A tryptophan stands out on a strand of our target, a bacterial RES domain-containing protein. Around it lie an arginine, a tyrosine, a helix rich in nonpolar side chains, and a loop bearing valines and glutamates. Our minibinder has 87 residues. Every structure and every conclusion about binding here comes from computational prediction, not measurement.

The target: MRTAWRIATDTPTYTADDPSGTGARITGGRWNRKGTPMVYAASSIALACLETLVHIGAGGLPLNRYLVRIDIPDDVWEAAGRLTAATAPIGWDAVPAGKVSLDAGEDWVAAGRSALLLVPSIVVPEEWNVLVNPAHAEAGRLGWGKVRRWVYDARYGGM

The starting binder: GPLDRLTEADLERMDGDERERLRRELIRAAIYMVFYILGDGGADDPELRRQFERAFRRMPLLRLFRLYRILRRQYEAAKRARRRRRR

Backbone model:
Amino acid sequence: MRTAWRIATDTPTYTADDPSGTGARITGGRWNRKGTPMVYAASSIALACLETLVHIGAGGLPLNRYLVRIDIPDDVWEAAGRLTAATAPIGWDAVPAGKVSLDAGEDWVAAGRSALLLVPSIVVPEEWNVLVNPAHAEAGRLGWGKVRRWVYDARYGGM
Amino acid sequence: GPLDRLTEADLERMDGDERERLRRELIRAAIYMVFYILGDGGADDPELRRQFERAFRRMPLLRLFRLYRILRRQYEAAKRARRRRRR
Repeated sequence: MRTAWRIATDTPTYTADDPSGTGARITGGRWNRKGTPMVYAASSIALACLETLVHIGAGGLPLNRYLVRIDIPDDVWEAAGRLTAATAPIGWDAVPAGKVSLDAGEDWVAAGRSALLLVPSIVVPEEWNVLVNPAHAEAGRLGWGKVRRWVYDARYGGM
Repeated sequence: GPLDRLTEADLERMDGDERERLRRELIRAAIYMVFYILGDGGADDPELRRQFERAFRRMPLLRLFRLYRILRRQYEAAKRARRRRRR
């Protein structure tokens, strides 16, 4: 069993641990155009945190977030597609995201090759983001859950 | 402090020893600021600390410097927010 992580928020229509990829379908992301459901996760809690902080930038503290755990069966993980910094198409790391990474993610979803695609993190390219295709037959085998509130406030963890 | 006066051009002029000293200093500062921003009781999670350290060590120096500047602004905002709550 492998684990991936998200830091996400509840919305009026879906929770932080929603597996459907609705958030990214609405906004688009680096690897998906608007209209394509996708879930973005990180290979570690620290990476998820750093990506959140970089995405927000120098703005205010993010509120109303949860740490979400995604449990991945070993065979689903082993079947994942994989791009590395060496194999990802040149320009995948453009800011803002460009055609290259969008096409790669869209082609992977359309082909239905795997439930997961491992891609370089734009923050730490030597570490992976984990993309989930919620429409893939094996995506239903993933476990999803809020682990705890993810607080950027002066609040201290209680017992 | 001295990190605040550095520019990206300054980094390009540094020799290998200066760059390594800067990297260590940036990592130390970034770790401190991330745990301050998180506000979770003084970083009692050693596994999470190791994950941040690994991530920062893997970053090229210029990318680490740019991240430091983002974290510093968030850190200052967190400090201001906590001061207001104390009053």

Each design makes changes to the best binder so far, which we call the baseline.

What verdict describes the effect of Leu48Phe + Gln51Phe + Arg82Tyr on binding? None: the prediction is about the same. Phe48 reaches the target's Trp150 and Tyr82 its Tyr156, while Phe51 trades hydrogen bonds to the backbone of target Ile45 and Ala46 for packing. Gains and losses may cancel, and the baseline stays.

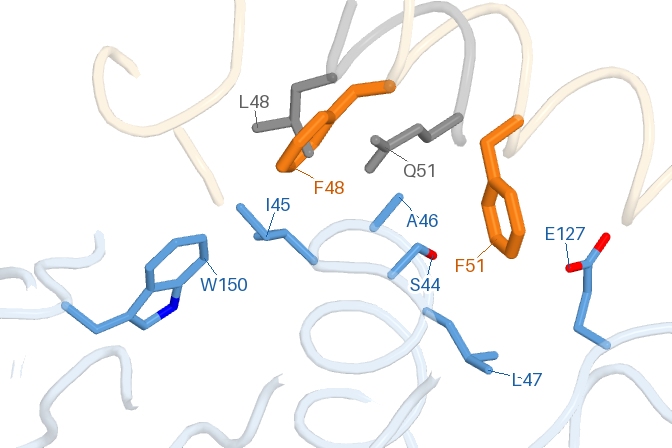
Gln51Phe and Leu48Phe, with old side chains gray, new ones orange, and target residues, including Ile45, Ala46 and Trp150, blue. Each close-up shows one of several predicted models, with close polar atoms joined by dashes; only those that persist from model to model count as bonds in the text.

Should we worry about Gly41Leu? No, it is predicted to enhance binding. The loop glycine has no stable contact, whereas leucine rests against the target's Trp150. Covering that broad ring probably outweighs the contact lost between binder Leu38 and target Tyr152. This becomes the baseline.

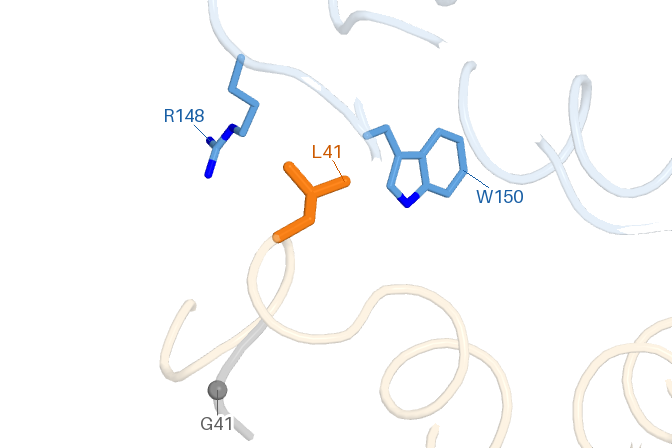
Gly41Leu near target Arg148 and Trp150, with the old binder laid onto the new pose.

Does Ala55Val + Arg63Gln + Gln74Leu hurt binding? No, it is predicted to help. Val55 fits against target Val124 and Glu127, which alanine only grazes. Gln63 and Leu74 give up hydrogen bonds to the target's backbone and lie against its Pro125 and Leu53, respectively. Binder Asp45 also gains a salt bridge to target Arg148. Closer packing may contribute, though no single change can take the credit. All three enter the baseline.

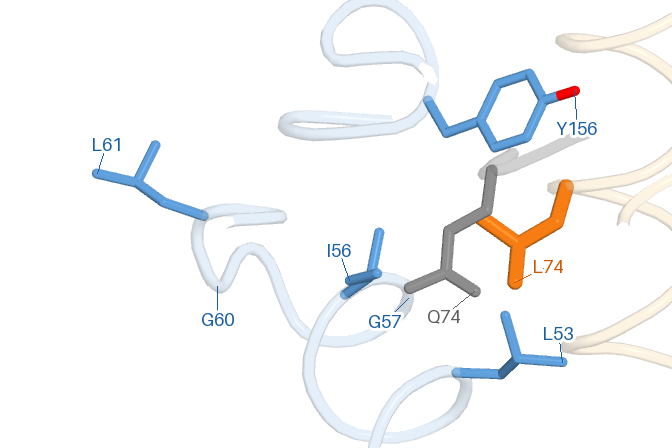
Gln74Leu beside target Leu53, Gly57 and Tyr156.

How does binding shift, if at all, with Arg73His + Ala81Gln + Arg82Glu? The prediction shifts sharply downward. Arg73 hydrogen-bonds to the backbone of target Gly57 and Met159, while the shorter histidine merely leans on target Ala58. Gln81 loses alanine's contact with target Arg155, and position 82 remains marginal. We cannot apportion the blame, and we keep the baseline.

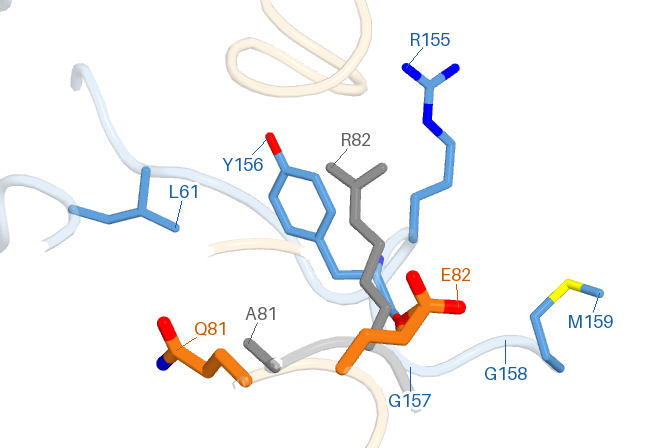
Ala81Gln and Arg82Glu near target Arg155 and Tyr156, with the old binder laid onto the new pose.

What comes of Arg73Tyr? Decline, and a large one, in predicted binding. Tyrosine also settles on target Ala58 without making either backbone hydrogen bond. This lone change suggests that arginine's long reach and multiple donors suit the target's carbonyls here. Arg73 stays.

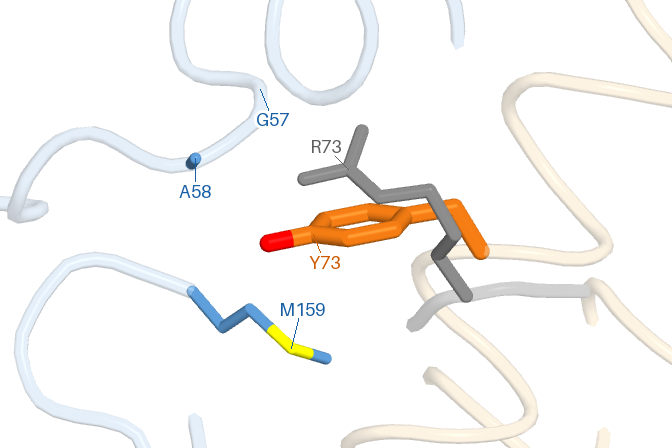
Arg73Tyr beside target Gly57, Ala58 and Met159.

Is Phe52Leu + Arg73Tyr + Ala81Gln cause for concern? Yes, binding is predicted to worsen greatly. Leu52 keeps target Ala46 and Leu50 but no longer reaches Cys49, and Gln81 again loses target Arg155. Since Arg73Tyr is costly by itself, we learn little about its companions. None is kept.

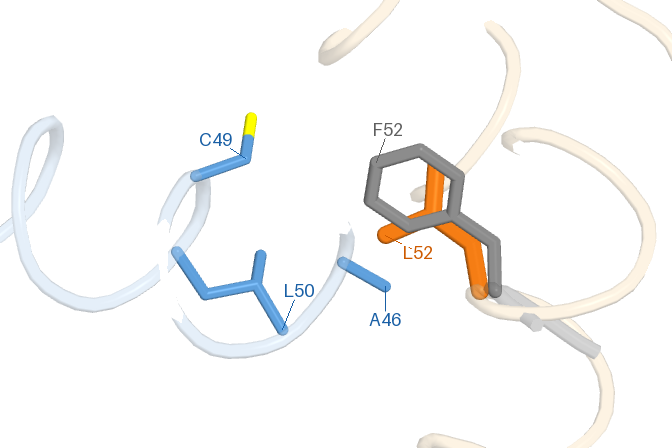
Phe52Leu beside target Ala46, Cys49 and Leu50.

Does Leu74Tyr hurt binding? Yes, the prediction worsens. Leucine simply sits against target Leu53, while tyrosine also touches target Gly57, Ala58 and Leu61 and adds hydrogen bonds to the backbone. Binder Pro60 loses target Glu126, but the contacts, mostly gains, do not explain the decline. Leu74 stays.

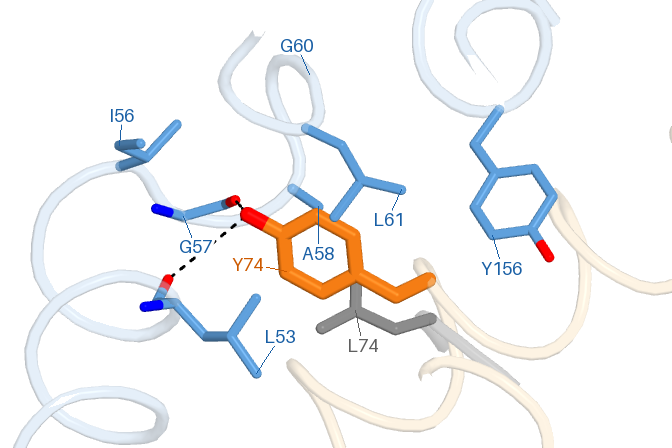
Leu74Tyr among target Leu53, Gly57, Ala58 and Leu61.

Which way, if either, does Leu41Tyr move binding? Steeply downward, by prediction. Leu41 touches target Trp150 and Tyr152 while its backbone hydrogen-bonds to target Arg148. Tyrosine keeps Trp150 but engages Arg148 through its side chain instead and leaves Tyr152. The salt bridge from binder Arg85 to target Asp153 also disappears. Perhaps the longer, hydroxyl-tipped side chain seats the loop differently. Leu41 stays.

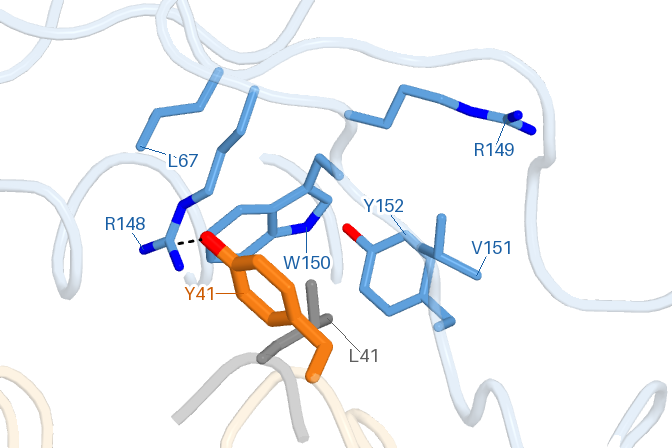
Leu41Tyr beside target Arg148, Trp150 and Tyr152.

What verdict sums up Gln51Arg + Phe52Leu + Arg80Lys? Decline, predicted to be severe. In the baseline, Gln51 and Phe52 hold the target helix around Ala46, and Arg80 has no lasting contact. The new design cannot be placed reliably on the target, so there are no new contacts to explain the result. The baseline stands.

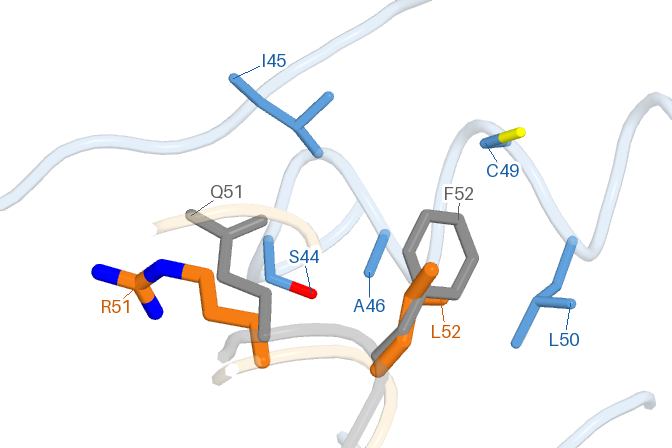
Gln51Arg and Phe52Leu laid onto the earlier design's pose, near target Ile45, Ala46, Cys49 and Leu50.

Should Leu41Phe + Gln51Asp + Leu67Ala worry us? No, it seems to leave predicted binding alone. Phe41 keeps target Trp150 and the backbone hydrogen bond to Arg148, and reaches the target's Cys49 and its own Leu67. Meanwhile the shorter Asp51 loses the hydrogen bonds to target Ile45 and Ala46, and binder Ala67 lets go of target Leu50. These effects may offset one another, and the baseline is unchanged.

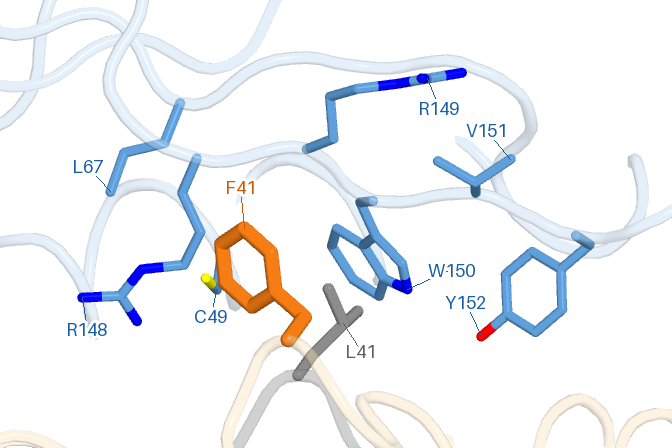
Leu41Phe among target Cys49, Leu67, Arg148 and Trp150.

Does Gln63Thr harm binding? Yes, it is predicted to. Glutamine lies against target Pro125, whereas threonine only brushes target Val123, and binder Ile70 loses target Val54. The short, branched side chain probably cannot span the gap to the target's loop. Gln63 stays.

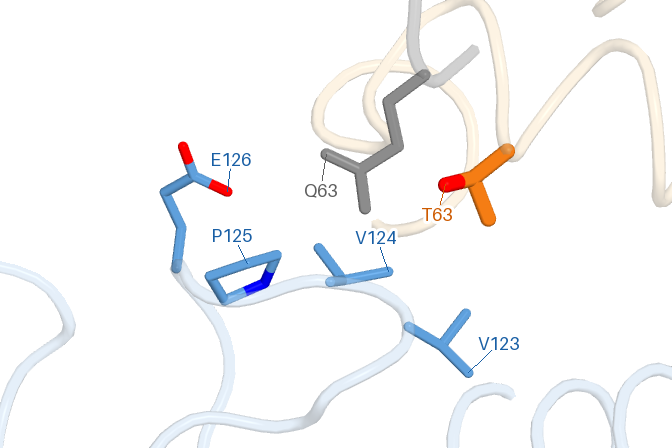
Gln63Thr near target Val123, Val124 and Pro125.

How, if at all, does binding respond to Leu41Lys + Gln51Asn + Ile70Glu? It drops far in the prediction, and the binder shifts position. Lys41 leaves the target's Trp150 and Tyr152, Glu70 leaves its Val54, and Asn51 touches its Ala46 without glutamine's hydrogen bonds. Putting charges against two nonpolar patches is a plausible cause, though neither is tested alone. We keep the baseline.

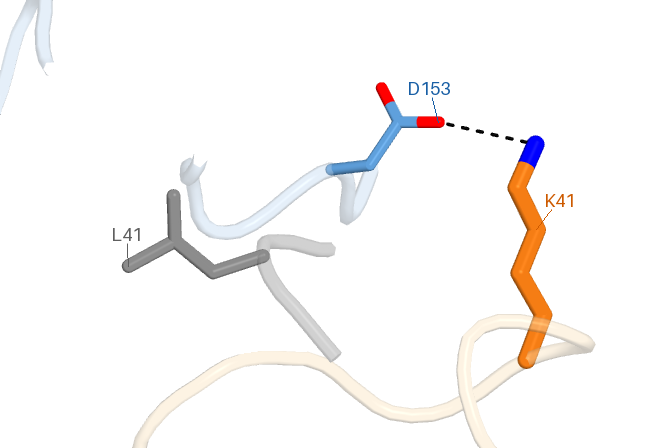
Leu41Lys and target Asp153, with the old binder laid onto the new pose.

Which word fits the effect of Leu48Tyr + Ile70Asp + Arg85Lys? Decline, a large one as computed. In the baseline, Leu48 covers target Ile45 and Ala46, Ile70 meets target Val54, and Arg85 pairs with target Asp153. The binder moves, and none of the replacements holds a stable contact. Losing these separate footholds together likely explains the drop, and none of the changes is kept.

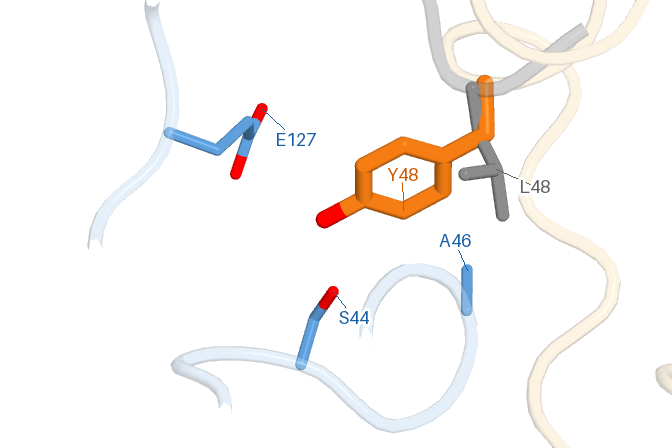
Leu48Tyr near target Ser44, Ala46 and Glu127, with the old binder laid onto the new pose.

Need we worry about Phe52Trp? Yes, binding is expected to be much worse. Tryptophan touches the same target residues, Ala46, Cys49 and Leu50, yet the binder shifts. Its Asp45 loses the salt bridge to target Arg148, and its Gln51 the hydrogen bond to target Ile45. The larger ring apparently fits only by displacing its neighbors. Phe52 stays.

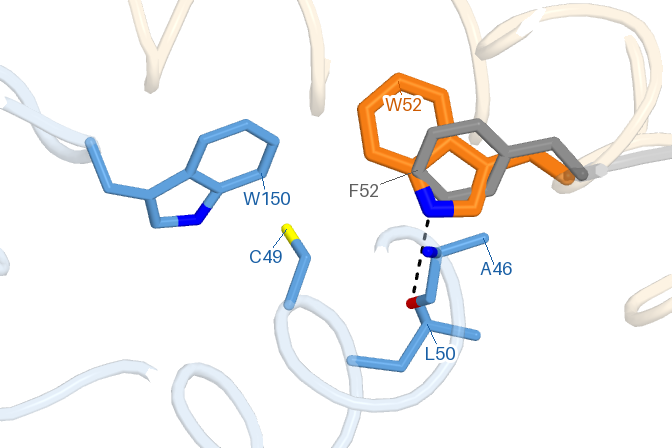
Phe52Trp among target Ala46, Cys49, Leu50 and Trp150.

Does Leu67Tyr + Ile70Val + Arg73Ile hurt binding? Yes, badly, according to the prediction. Tyr67 extends beyond target Leu50 to hydrogen-bond with target Glu127 and the Leu47 backbone, but the binder now sits differently. Val70 moves from target Val54 to Leu50 and Val123, and Ile73 has no steady partner. The new contacts seemingly cannot replace the old arrangement, so the baseline stands.

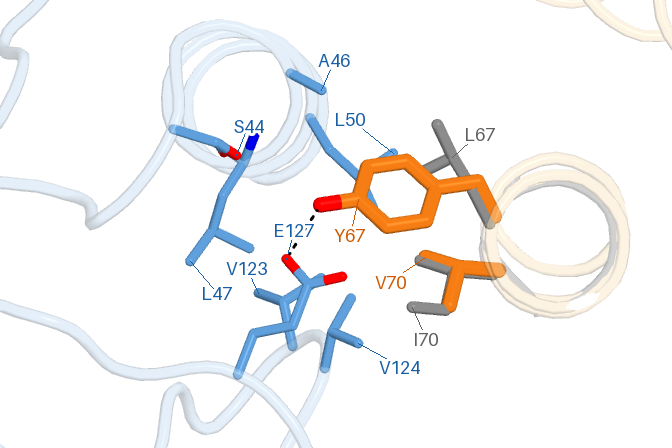
Leu67Tyr and Ile70Val near target Leu47, Leu50, Val123 and Glu127, with the old binder laid onto the new pose.

How does binding shift, if at all, with Arg23Lys + Gln51Glu + Pro60Glu? The prediction shifts upward. Glu51 retains the hydrogen bonds to the backbone of target Ile45 and Ala46, Glu60 has less contact with target Glu126 than proline does, and position 23 has no stable contact either way. The contacts do not explain the gain. A negative charge may suit the free backbone NH groups at the start of that target helix, but no design isolates this. All three enter the baseline.

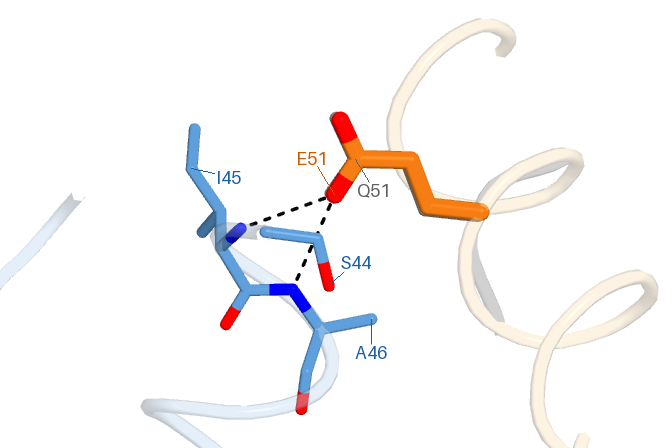
Gln51Glu beside target Ser44, Ile45 and Ala46.

What follows from Gly39Asp + Met59Ala + Arg84Ala? Decline, predicted to be large. Ala59 loses methionine's packing against target Val124. Asp39, like glycine, has no steady partner, but nearby binder Leu41 loses target Tyr152 and its backbone hydrogen bond to target Arg148. Ala84 removes a positive charge near target Arg155, but any relief appears to be outweighed. These changes are dropped.

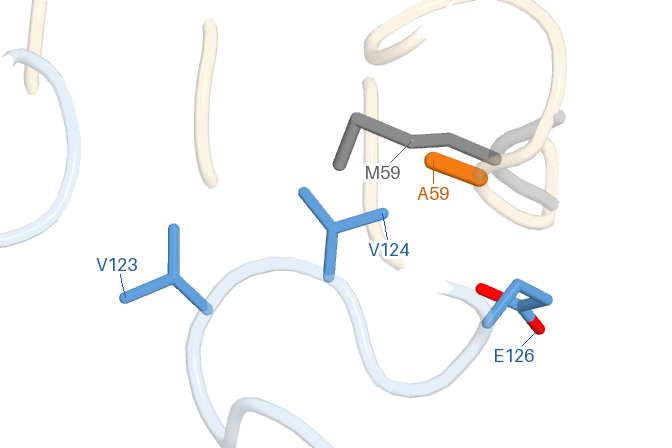
Met59Ala near target Val123, Val124 and Glu126.

The best design overall carries Arg23Lys + Gly41Leu + Gln51Glu + Ala55Val + Pro60Glu + Arg63Gln + Gln74Leu, and its predicted binding is far better than the starting binder's.

Its sequence: GPLDRLTEADLERMDGDERERLKRELIRAAIYMVFYILGDLGADDPELRREFERVFRRMELLQLFRLYRILRRLYEAAKRARRRRRR

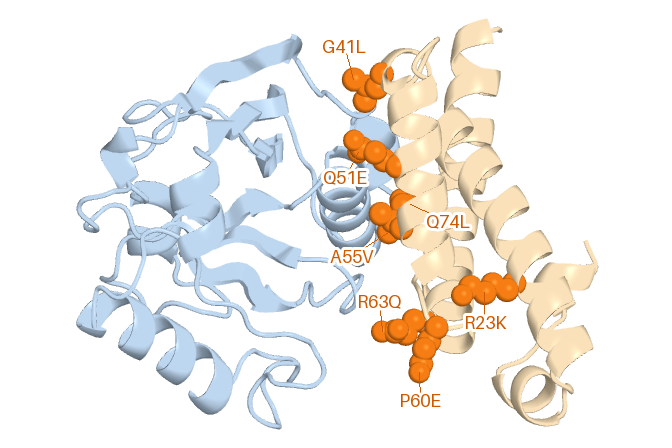
The whole final complex, with the target pale blue, the binder pale orange, and side chains that differ from the start as orange spheres.

So what does this target want from a binder? The predictions favor nonpolar side chains of the right size: leucine at 41 against target Trp150 and Tyr152, phenylalanine at 52 against target Ala46, Cys49 and Leu50, and leucine at 74 against target Leu53. Binder Leu48, Val55, Met59 and Ile70 extend that surface, although their evidence comes only from combined changes.

They also favor polar side chains with enough reach: arginine at 73, glutamine at 63 beside target Pro125, and glutamate or glutamine at 51 for the backbone of target Ile45 and Ala46. The favored pose includes salt bridges from binder Asp45 to target Arg148, binder Arg54 and Arg58 to target Glu127, and binder Arg85 to target Asp153.

The predictions disfavor tyrosine at 41, 73 or 74, tryptophan at 52, threonine at 63 and, less certainly, charges at 41 or 70. Above all, they favor side chains that fit the existing pose over those that simply touch more of the target.